# Substitutions at the interface of an antibody Fv and an archaeal protein

The target was a pyridoxamine 5'-phosphate oxidase N-terminal domain-containing protein from Nitrososphaerota, with the sequence: MVQIKEDIIRLIIKQEHVVLVGSVSADGIPNISPRYVLGILENEKLLFADAFENKTFHNINAWPKVTAAVFDRDTQGGYQLKGDAEGQSDPKLISQAETRLKEFGIYEKPKKVWTLVVKEIFSLEPSAKSRYPFSPYYR

The starting binder was an antibody Fv, with the sequence: VH: QVQLVQSGAEVKKPGASVKVSCKASGYTSGIRYANWVRQAPGQGLEWMGDIDVEDGDTQYDKKFQGRVTMTRDTSISTAYMELSRLRSDDTAVYYCARLFVTRNRPTKMEVWGQGTTVTVSS VL: DIQMTQSPSFLSASVGDRVTITCRASQGFFLYLAWYQQKPEKAPKRLIYAIFKLDSGVPSRFSGSGSGTEFTLTISSLQPEDFATYYCQQYFSRPRTFGQGTKLEIK

Predicted starting complex, target first:
């Protein structure tokens, strides 16, 4: 079980709650699309919703492996959070997701409310000796 | 520059109703929710409910369900809160609060009305 | 519903002191937590939102932190104008509940 620590939460908030969500079709074709982080649950889950039946919606229904990335241009660093998409049916959680979507200007009812259950976290900061824009950082 | 101006103080008898208005001005755009919060003398802040001023959707705290009605008139940028069957423990200052965007600040700014004192006494 | 519990209820401190106020949520971990300052006979003023972000015009001596169900407001060097009552609020789920308040007296 991997905890989402305060510095990751601070960065998500700094980026106005926007992360890039990576998903994969059944045929192995990758997709990246932006999503608002609607909540953080139990320090290990990111809450999302899909208002439309988009590629992410279909990909996670077929294959639940996802990633979320957040990057800070000011520090040239960030995080990648990898794990599984898990559908949510709790009416209270669905209501919370709907409220946040409206606050972000998305007025459609969600087709799917889901969480990224985080399994791995990688740092995206370049190393001091080389200017790699990304490096794995797993403990 | 952005203001929320509330209606004036009211004195009511038990069993009556009160309707407080909250008019917005001086903004570029507003977030759709208007929140109502009250504060009894010497007490803390108590959230009563909110209204989406565009579609009129409301959510109330259970404590006020059945006695509170929140409405709006978009033509004059005004939200309303009506509390019925007043009792002495409804004596409080009633505030409205909203988030706004202004041209000088790209981030949202939270603005509170000046408060409306409602006194309920025999 | 989510209850917010503040500690301490009352705090007396001197100008220049570092002051910490704690707020605990009855449920879960939240992204949406705010801190408010209220001076006598005035409307509340939001200082901090999203746990950490300072509102416009709020002095940098104010900061927020938190993880899990525990959140803190810190004033790094107390000024005479900071005497007030402070409230936390969760605004993730309805009802959007406030803590009971912490009255800060400067002595």
């Amino acid at each position: 079980m991997v905890q989402i620590k305060e510095d990751i939460i601070r960065l998500i908030i700094k980026q106005e709650h926007v992360v890039l969500v990576g998903s994969v079709s059944a045929d192995g074709i990758p997709n990246i699309s932006p999503r608002y982080v609607l909540g953080i649950l139990e320090n290990e889950k990111l809450l999302f919703a899909d208002a439309f039946e988009n590629k992410t919606f279909h990909n996670i229904n077929a294959w639940p492996k996802v990633t979320a990335a957040v990057f800070d241009r000011d520090t040239q660093g960030g995080y990648q959070l990898k794990g599984d998409a898990e559908g949510q049916s709790d009416p209270k959680l669905i209501s919370q997701a709907e409220t946040r979507l409206k606050e972000f200007g998305i007025y459609e009812k969600p087709k799917k409310v889901w969480t990224l259950v985080v399994k791995e976290i990688f740092s995206l900061e370049p190393s001091a000796k080389s200017r790699y824009p990304f490096s794995p950082y797993y403990r | 520059q952005v203001q929320l101006v509330q209606s004036g103080a009211e004195v009511k008898k038990p069993g009556a109703s009160v309707k407080v208005s909250c008019k917005a001005s001086g903004y570029t755009s507003g977030i759709r929710y208007a929140n109502w919060v009250r504060q009894a003398p010497g007490q803390g802040l108590e959230w009563m409910g909110d209204i989406d001023v565009e579609d009129g959707d409301t959510q109330y705290d259970k404590k006020f369900q059945g006695r509170v009605t929140m409405t709006r008139d978009t033509s004059i940028s005004t939200a309303y809160m009506e509390l019925s069957r007043l009792r002495s423990d409804d004596t409080a200052v009633y505030y409205c609060a909203r988030l706004f965007v202004t041209r000088n600040r790209p981030t949202k700014m939270e603005v509170w009305g000046q408060g409306t004192t409602v006194t309920v006494s025999s | 519903d989510i209850q917010m519990t503040q500690s301490p209820s009352f705090l007396s401190a001197s100008v220049g002191d570092r002051v910490t106020i704690t707020c605990r949520a009855s449920q879960g971990f939240f992204l949406y937590l705010a801190w408010y300052q209220q001076k006598p006979e005035k409307a509340p003023k939001r200082l901090i939102y999203a746990i950490f972000k300072l509102d416009s015009g709020v002095p940098s001596r104010f900061s927020g932190s938190g993880s899990g169900t525990e959140f803190t407001l810190t004033i790094s060097s107390l000024q005479p104008e900071d005497f007030a009552t402070y409230y936390c609020q969760q605004y993730f789920s309805r009802p959007r509940t406030f803590g009971q308040g912490t009255k800060l007296e400067i002595k």

The site on the target comprised a helix and loop around E6 to H17, a strand and adjoining loops from Y36 to N43, and a second helix and loop from K92 to Y107. Numbering is sequential along each chain, and binder residues are marked as heavy-chain or light-chain. All structures and effects came from computational prediction, and none was measured. Each design was compared with the baseline, the best design up to that point. The first baseline was the starting Fv, which could not be placed reliably on the target.

## The light-chain loops

Predicted binding was reduced by light-chain Y32R, in CDR-L1. The substitution exchanged an aromatic ring for a flexible, positively charged side chain, but neither version had a dependable pose from which to read a cause.

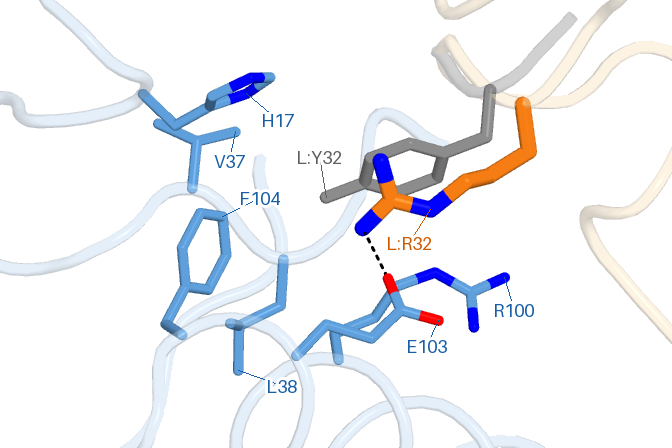
Light-chain Y32R is shown with the old side chain in gray, the new one in orange and target residues, including H17, L38 and R100, in blue. The close-ups each come from a single predicted structure, whose polar contacts are dashed; the text counts only contacts that most of the models share.

In CDR-L2, light-chain K53Y was predicted to be damaging. Here a positive charge gave way to an aromatic ring. The placement of the Fv remained uncertain, so the loss could not be traced to a contact.

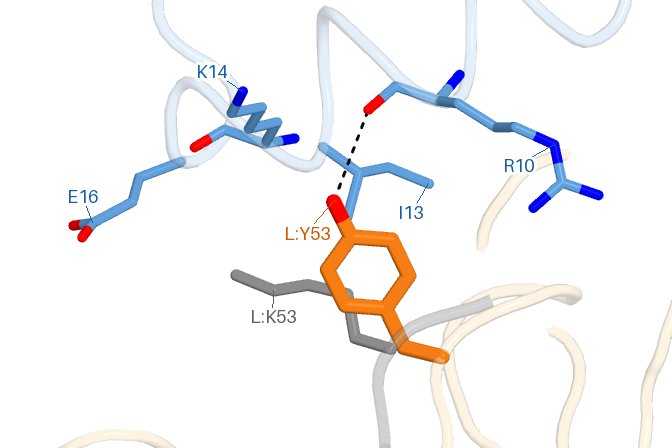
Light-chain K53Y is shown beside target R10, I13, K14 and E16.

Light-chain L31R was predicted to destabilize the complex. Charge is costly to bury where a hydrophobic side chain once sat, although without a reliable structure this is only a possible explanation for the CDR-L1 change.

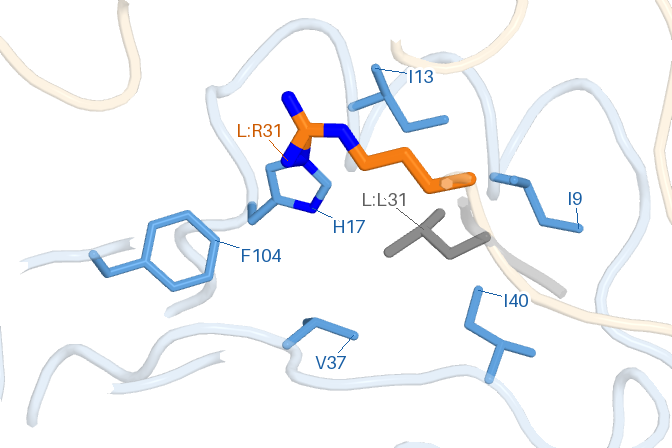
Light-chain L31R appears with target residues including I13, H17 and I40.

The pairing of light-chain F52S in CDR-L2 with light-chain R94K in CDR-L3 reduced predicted binding. The first removed an aromatic ring, while the second kept a positive charge. Their effects could not be separated, and the pose was unresolved.

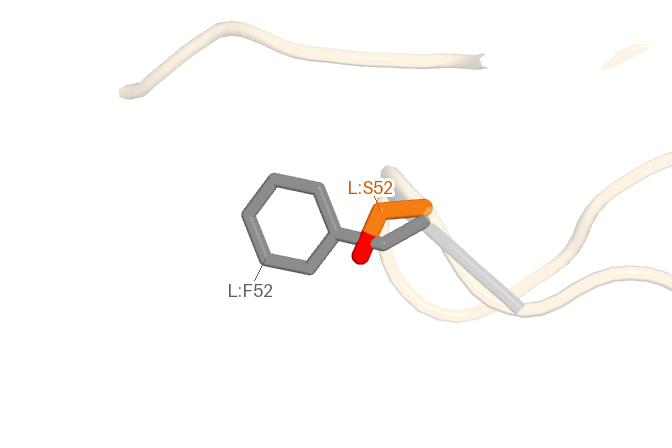
Light-chain F52S is shown with the old binder laid onto the new pose and no target residue near enough to draw.

Light-chain L31V and R94L together were predicted to be damaging. One shortened a hydrophobic side chain and the other removed a charge, but no trustworthy contacts indicated which mattered.

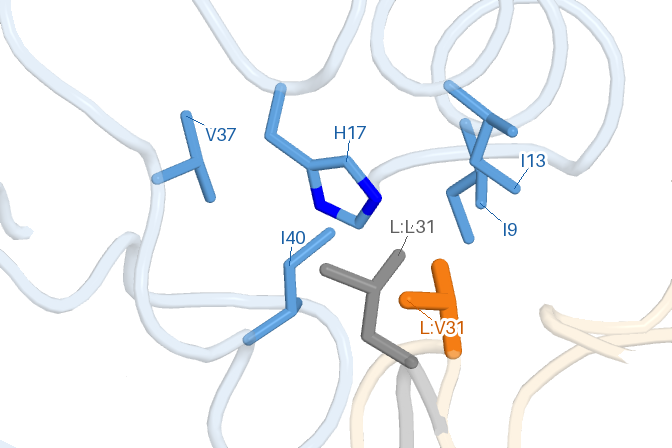
Light-chain L31V is drawn with target I9, I13, H17, V37 and I40.

With light-chain R94Y alone, predicted binding was reduced. Tyrosine can still form hydrogen bonds but lacks the charge and flexibility of arginine. The uncertain pose left the reason open.

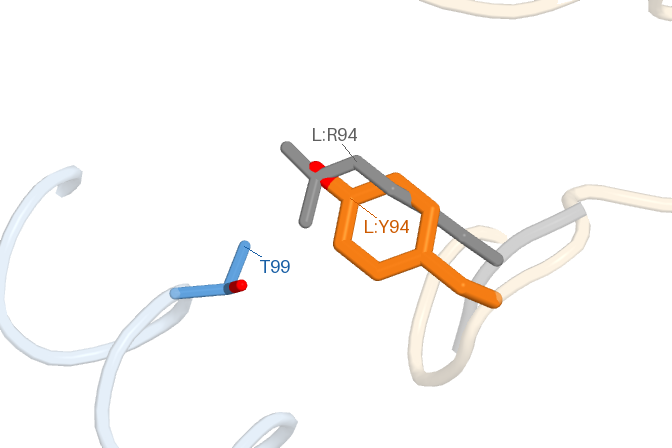
Light-chain R94Y is shown near target T99.

Light-chain R94F was predicted to destabilize the complex, again without a settled pose. Both aromatic replacements thus fared worse than arginine, suggesting that a ring suited this position poorly, with or without a hydroxyl. The starting Fv remained the baseline.

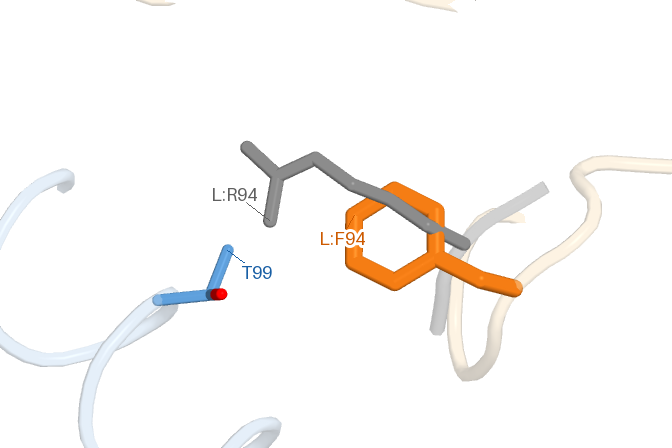
Light-chain R94F appears beside target T99.

Light-chain F30S, in CDR-L1, greatly improved predicted binding. The Fv now adopted a well-defined pose, in which the serine lay against target I40 and the two residues were hydrogen-bonded backbone to backbone. Such pairing requires a loop to approach the target strand closely, and the bulky phenylalanine may have prevented this. The design became the baseline.

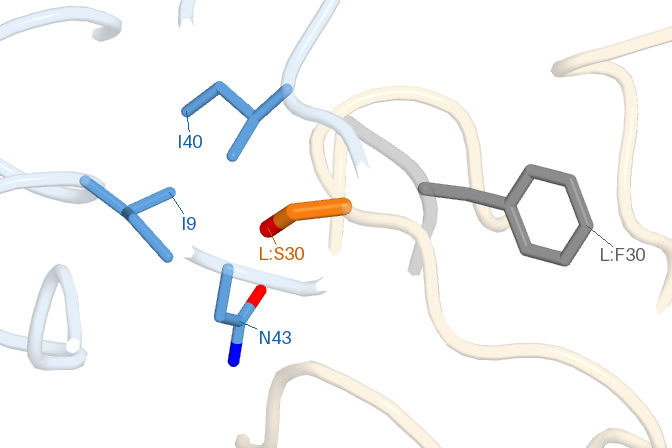
Light-chain F30S is shown with target I9, I40 and N43.

## The heavy-chain loops and CDR-L3

Heavy-chain Y33F, in CDR-H1, was predicted to be advantageous. The tyrosine had rested against target T99 and K102, whereas the phenylalanine met K102 and E103. Elsewhere, heavy-chain L99 gained contact with target E103, heavy-chain P106 reached target E16, and heavy-chain R105 formed a main-chain hydrogen bond with the backbone of target F104. Removing the hydroxyl may have let the ring settle against the aliphatic portions of the helix's charged side chains, drawing CDR-H3 closer. The substitution was carried forward.

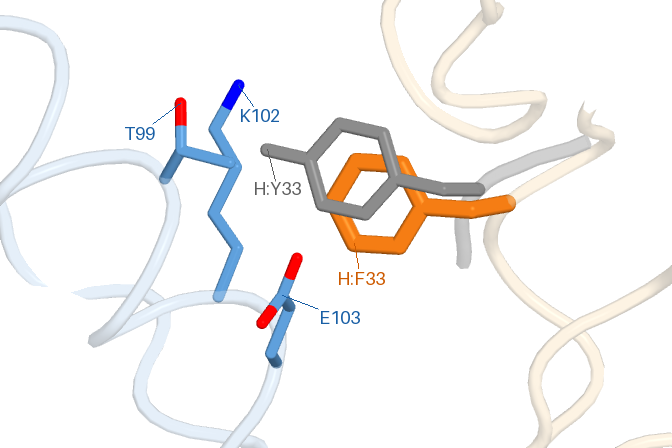
Heavy-chain Y33F is drawn beside target T99, K102 and E103.

Predicted binding was essentially unchanged by heavy-chain N104G in CDR-H3. Like asparagine, glycine used its backbone to hydrogen-bond to target Y36 and to the backbone of target F104, which suggests that the side chain contributed little. The contact between heavy-chain L99 and target E103 was lost without evident cost. The baseline kept asparagine.

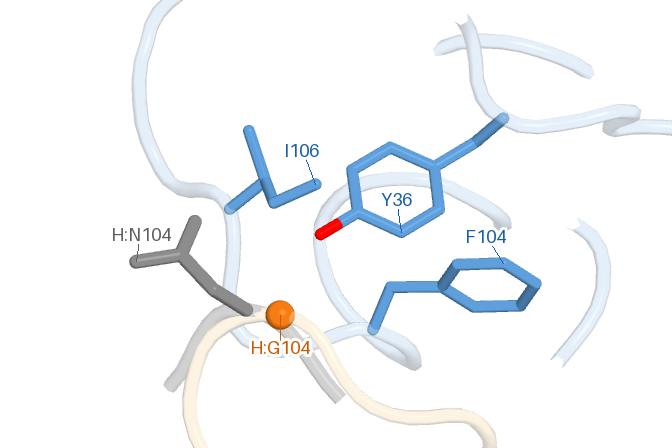
Heavy-chain N104G is shown with target Y36, F104 and I106.

Heavy-chain V101N, in the same loop, was predicted to destabilize the complex. Valine had fitted against target E103 and G105, but asparagine found no consistent partner. Heavy-chain L99 also lost its contact with target E103, and heavy-chain N104 lost its backbone hydrogen bonds. A new salt bridge from light-chain K53 to target E16 and a contact between light-chain S93 and target Q96 did not compensate. The branched, nonpolar valine probably helped to seat the whole loop, and it was retained.

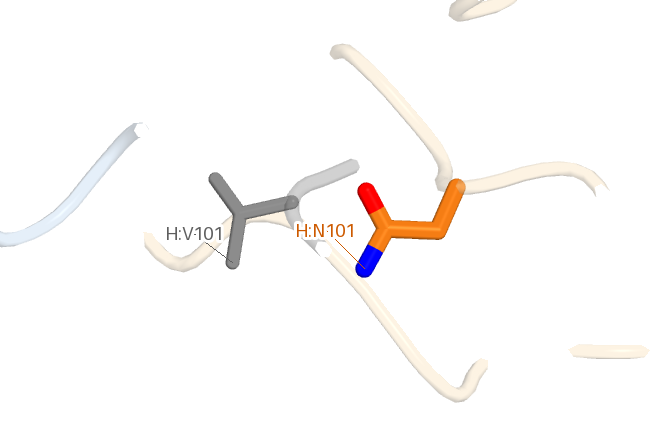
Heavy-chain V101N is shown with the old binder superimposed on the new pose and no target residue close enough to draw.

Combining heavy-chain T107P in CDR-H3 with light-chain R96Y in CDR-L3 was predicted to stabilize the complex. The threonine had made no persistent contact, whereas proline nestled against target E103 and F104. The arginine had formed a salt bridge with target E103 but lay near the like charge of target R100, and its replacement only grazed target T99 and R100. Light-chain S30 gained a hydrogen bond to target N43, while heavy-chain D57 lost its salt bridge with target K102. Added packing, relief of repulsion or both could explain the gain, since neither substitution was tested alone. Both entered the baseline.

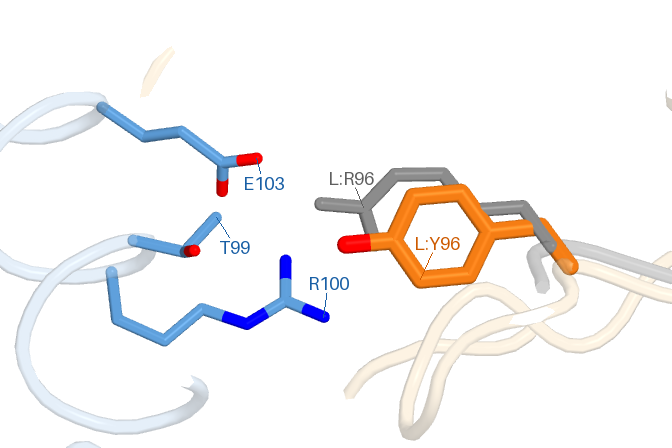
Light-chain R96Y appears with target T99, R100 and E103.

## Loop contacts across both chains

Light-chain F29N, in CDR-L1, was predicted to be tolerated, with no clear gain. Phenylalanine had only brushed target I40, E42 and N43, and asparagine kept a slight contact with I40, so the ring appeared dispensable. Hydrogen bonds from light-chain S67 to target N43 and from the light-chain F92 backbone to target Q96 disappeared. In exchange, light-chain S93 bonded to target Q96 and heavy-chain D57 regained its salt bridge. The substitution was not adopted.

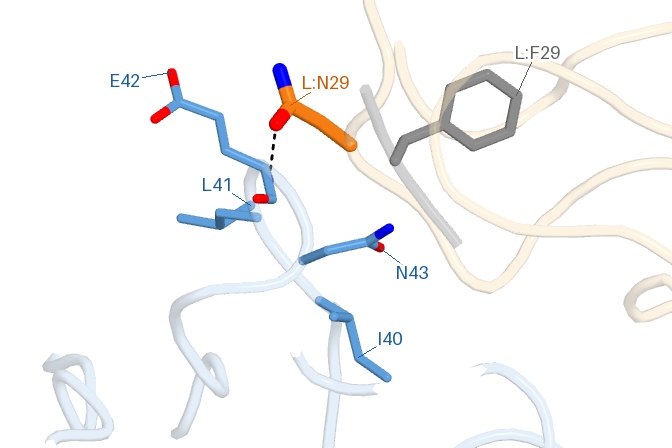
Light-chain F29N is shown alongside target I40, L41, E42 and N43.

Heavy-chain R105K, in CDR-H3, left predicted binding about the same. Lysine preserved the salt bridge with target E16, suggesting that either positive side chain could serve, although the backbone bond to target F104 was lost. Light-chain Y32 also lost contact with target H17. These losses may have been offset at target K102, whose backbone gained a hydrogen bond from heavy-chain R32 and whose side chain paired with heavy-chain D57. Arginine stayed in the baseline.

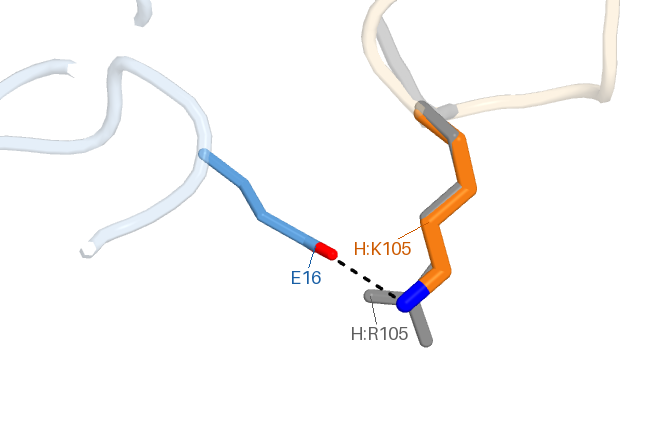
Heavy-chain R105K is drawn with target E16.

Heavy-chain F33N together with light-chain K53W was predicted to be severely damaging. The phenylalanine's packing against target K102 and E103 vanished, and asparagine made no lasting contact in its place. Heavy-chain R32 and L99 lost their packing on the same helix, and heavy-chain N104 lost its bond to target Y36. The tryptophan kept the lysine's contact with target I13 and added K14, while light-chain D1 gained a salt bridge with target K92. This pattern points toward the missing heavy-chain ring, but the tryptophan may have contributed, particularly as tyrosine at that position had also been unfavorable. Neither substitution was kept.

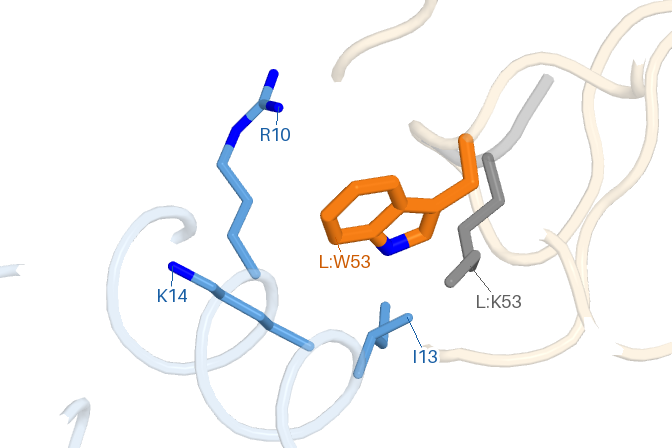
Light-chain K53W is shown beside target R10, I13 and K14.

## The interface as a whole

The best design carried heavy-chain Y33F and T107P with light-chain F30S and R96Y. Its interface was modelled with confidence, and its predicted binding was greatly improved over that of the starting Fv.

Its sequence was: VH: QVQLVQSGAEVKKPGASVKVSCKASGYTSGIRFANWVRQAPGQGLEWMGDIDVEDGDTQYDKKFQGRVTMTRDTSISTAYMELSRLRSDDTAVYYCARLFVTRNRPPKMEVWGQGTTVTVSS VL: DIQMTQSPSFLSASVGDRVTITCRASQGFSLYLAWYQQKPEKAPKRLIYAIFKLDSGVPSRFSGSGSGTEFTLTISSLQPEDFATYYCQQYFSRPYTFGQGTKLEIK

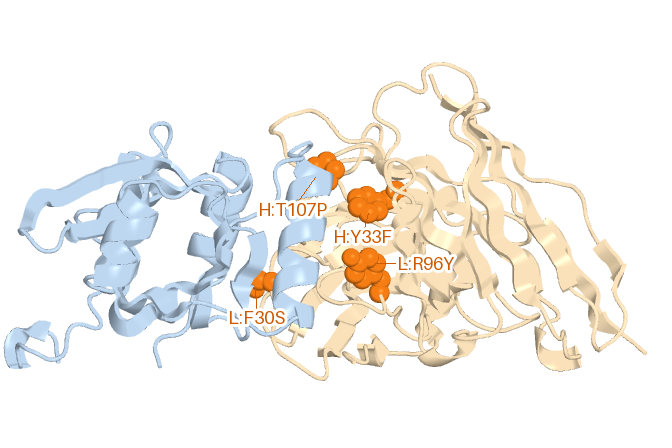
The whole complex is shown with the target in pale blue, the binder in pale orange and the side chains that differ from the start as orange spheres.

Along the target strand, the predictions favored a small residue at light-chain 30, where serine allowed backbone pairing with target I40. Beside it, light-chain L31 and Y32 covered a surface including target I13, H17 and L38, light-chain F52 lay along the target helix from E6 to I13, and light-chain F92 spanned target I40, L41 and Q96. Light-chain R94 hydrogen-bonded to target T99. Arginine at light-chain 31 or 32 and aromatic residues at light-chain 53 or 94 were disfavored, although most of that evidence came from designs with uncertain poses.

Around target K102 to F104, the predictions favored nonpolar packing from heavy-chain F33 and V101, together with heavy-chain P107 paired with an uncharged tyrosine at light-chain 96. Complementary charges flanked this patch, with heavy-chain D52 and D55 facing target K102 and either arginine or lysine at heavy-chain 105 facing target E16. Heavy-chain 104 and light-chain 29 each tolerated a smaller side chain. The predictions argued chiefly against a bulky ring at light-chain 30 and against the polar asparagine at heavy-chain 101 and, less certainly, at heavy-chain 33.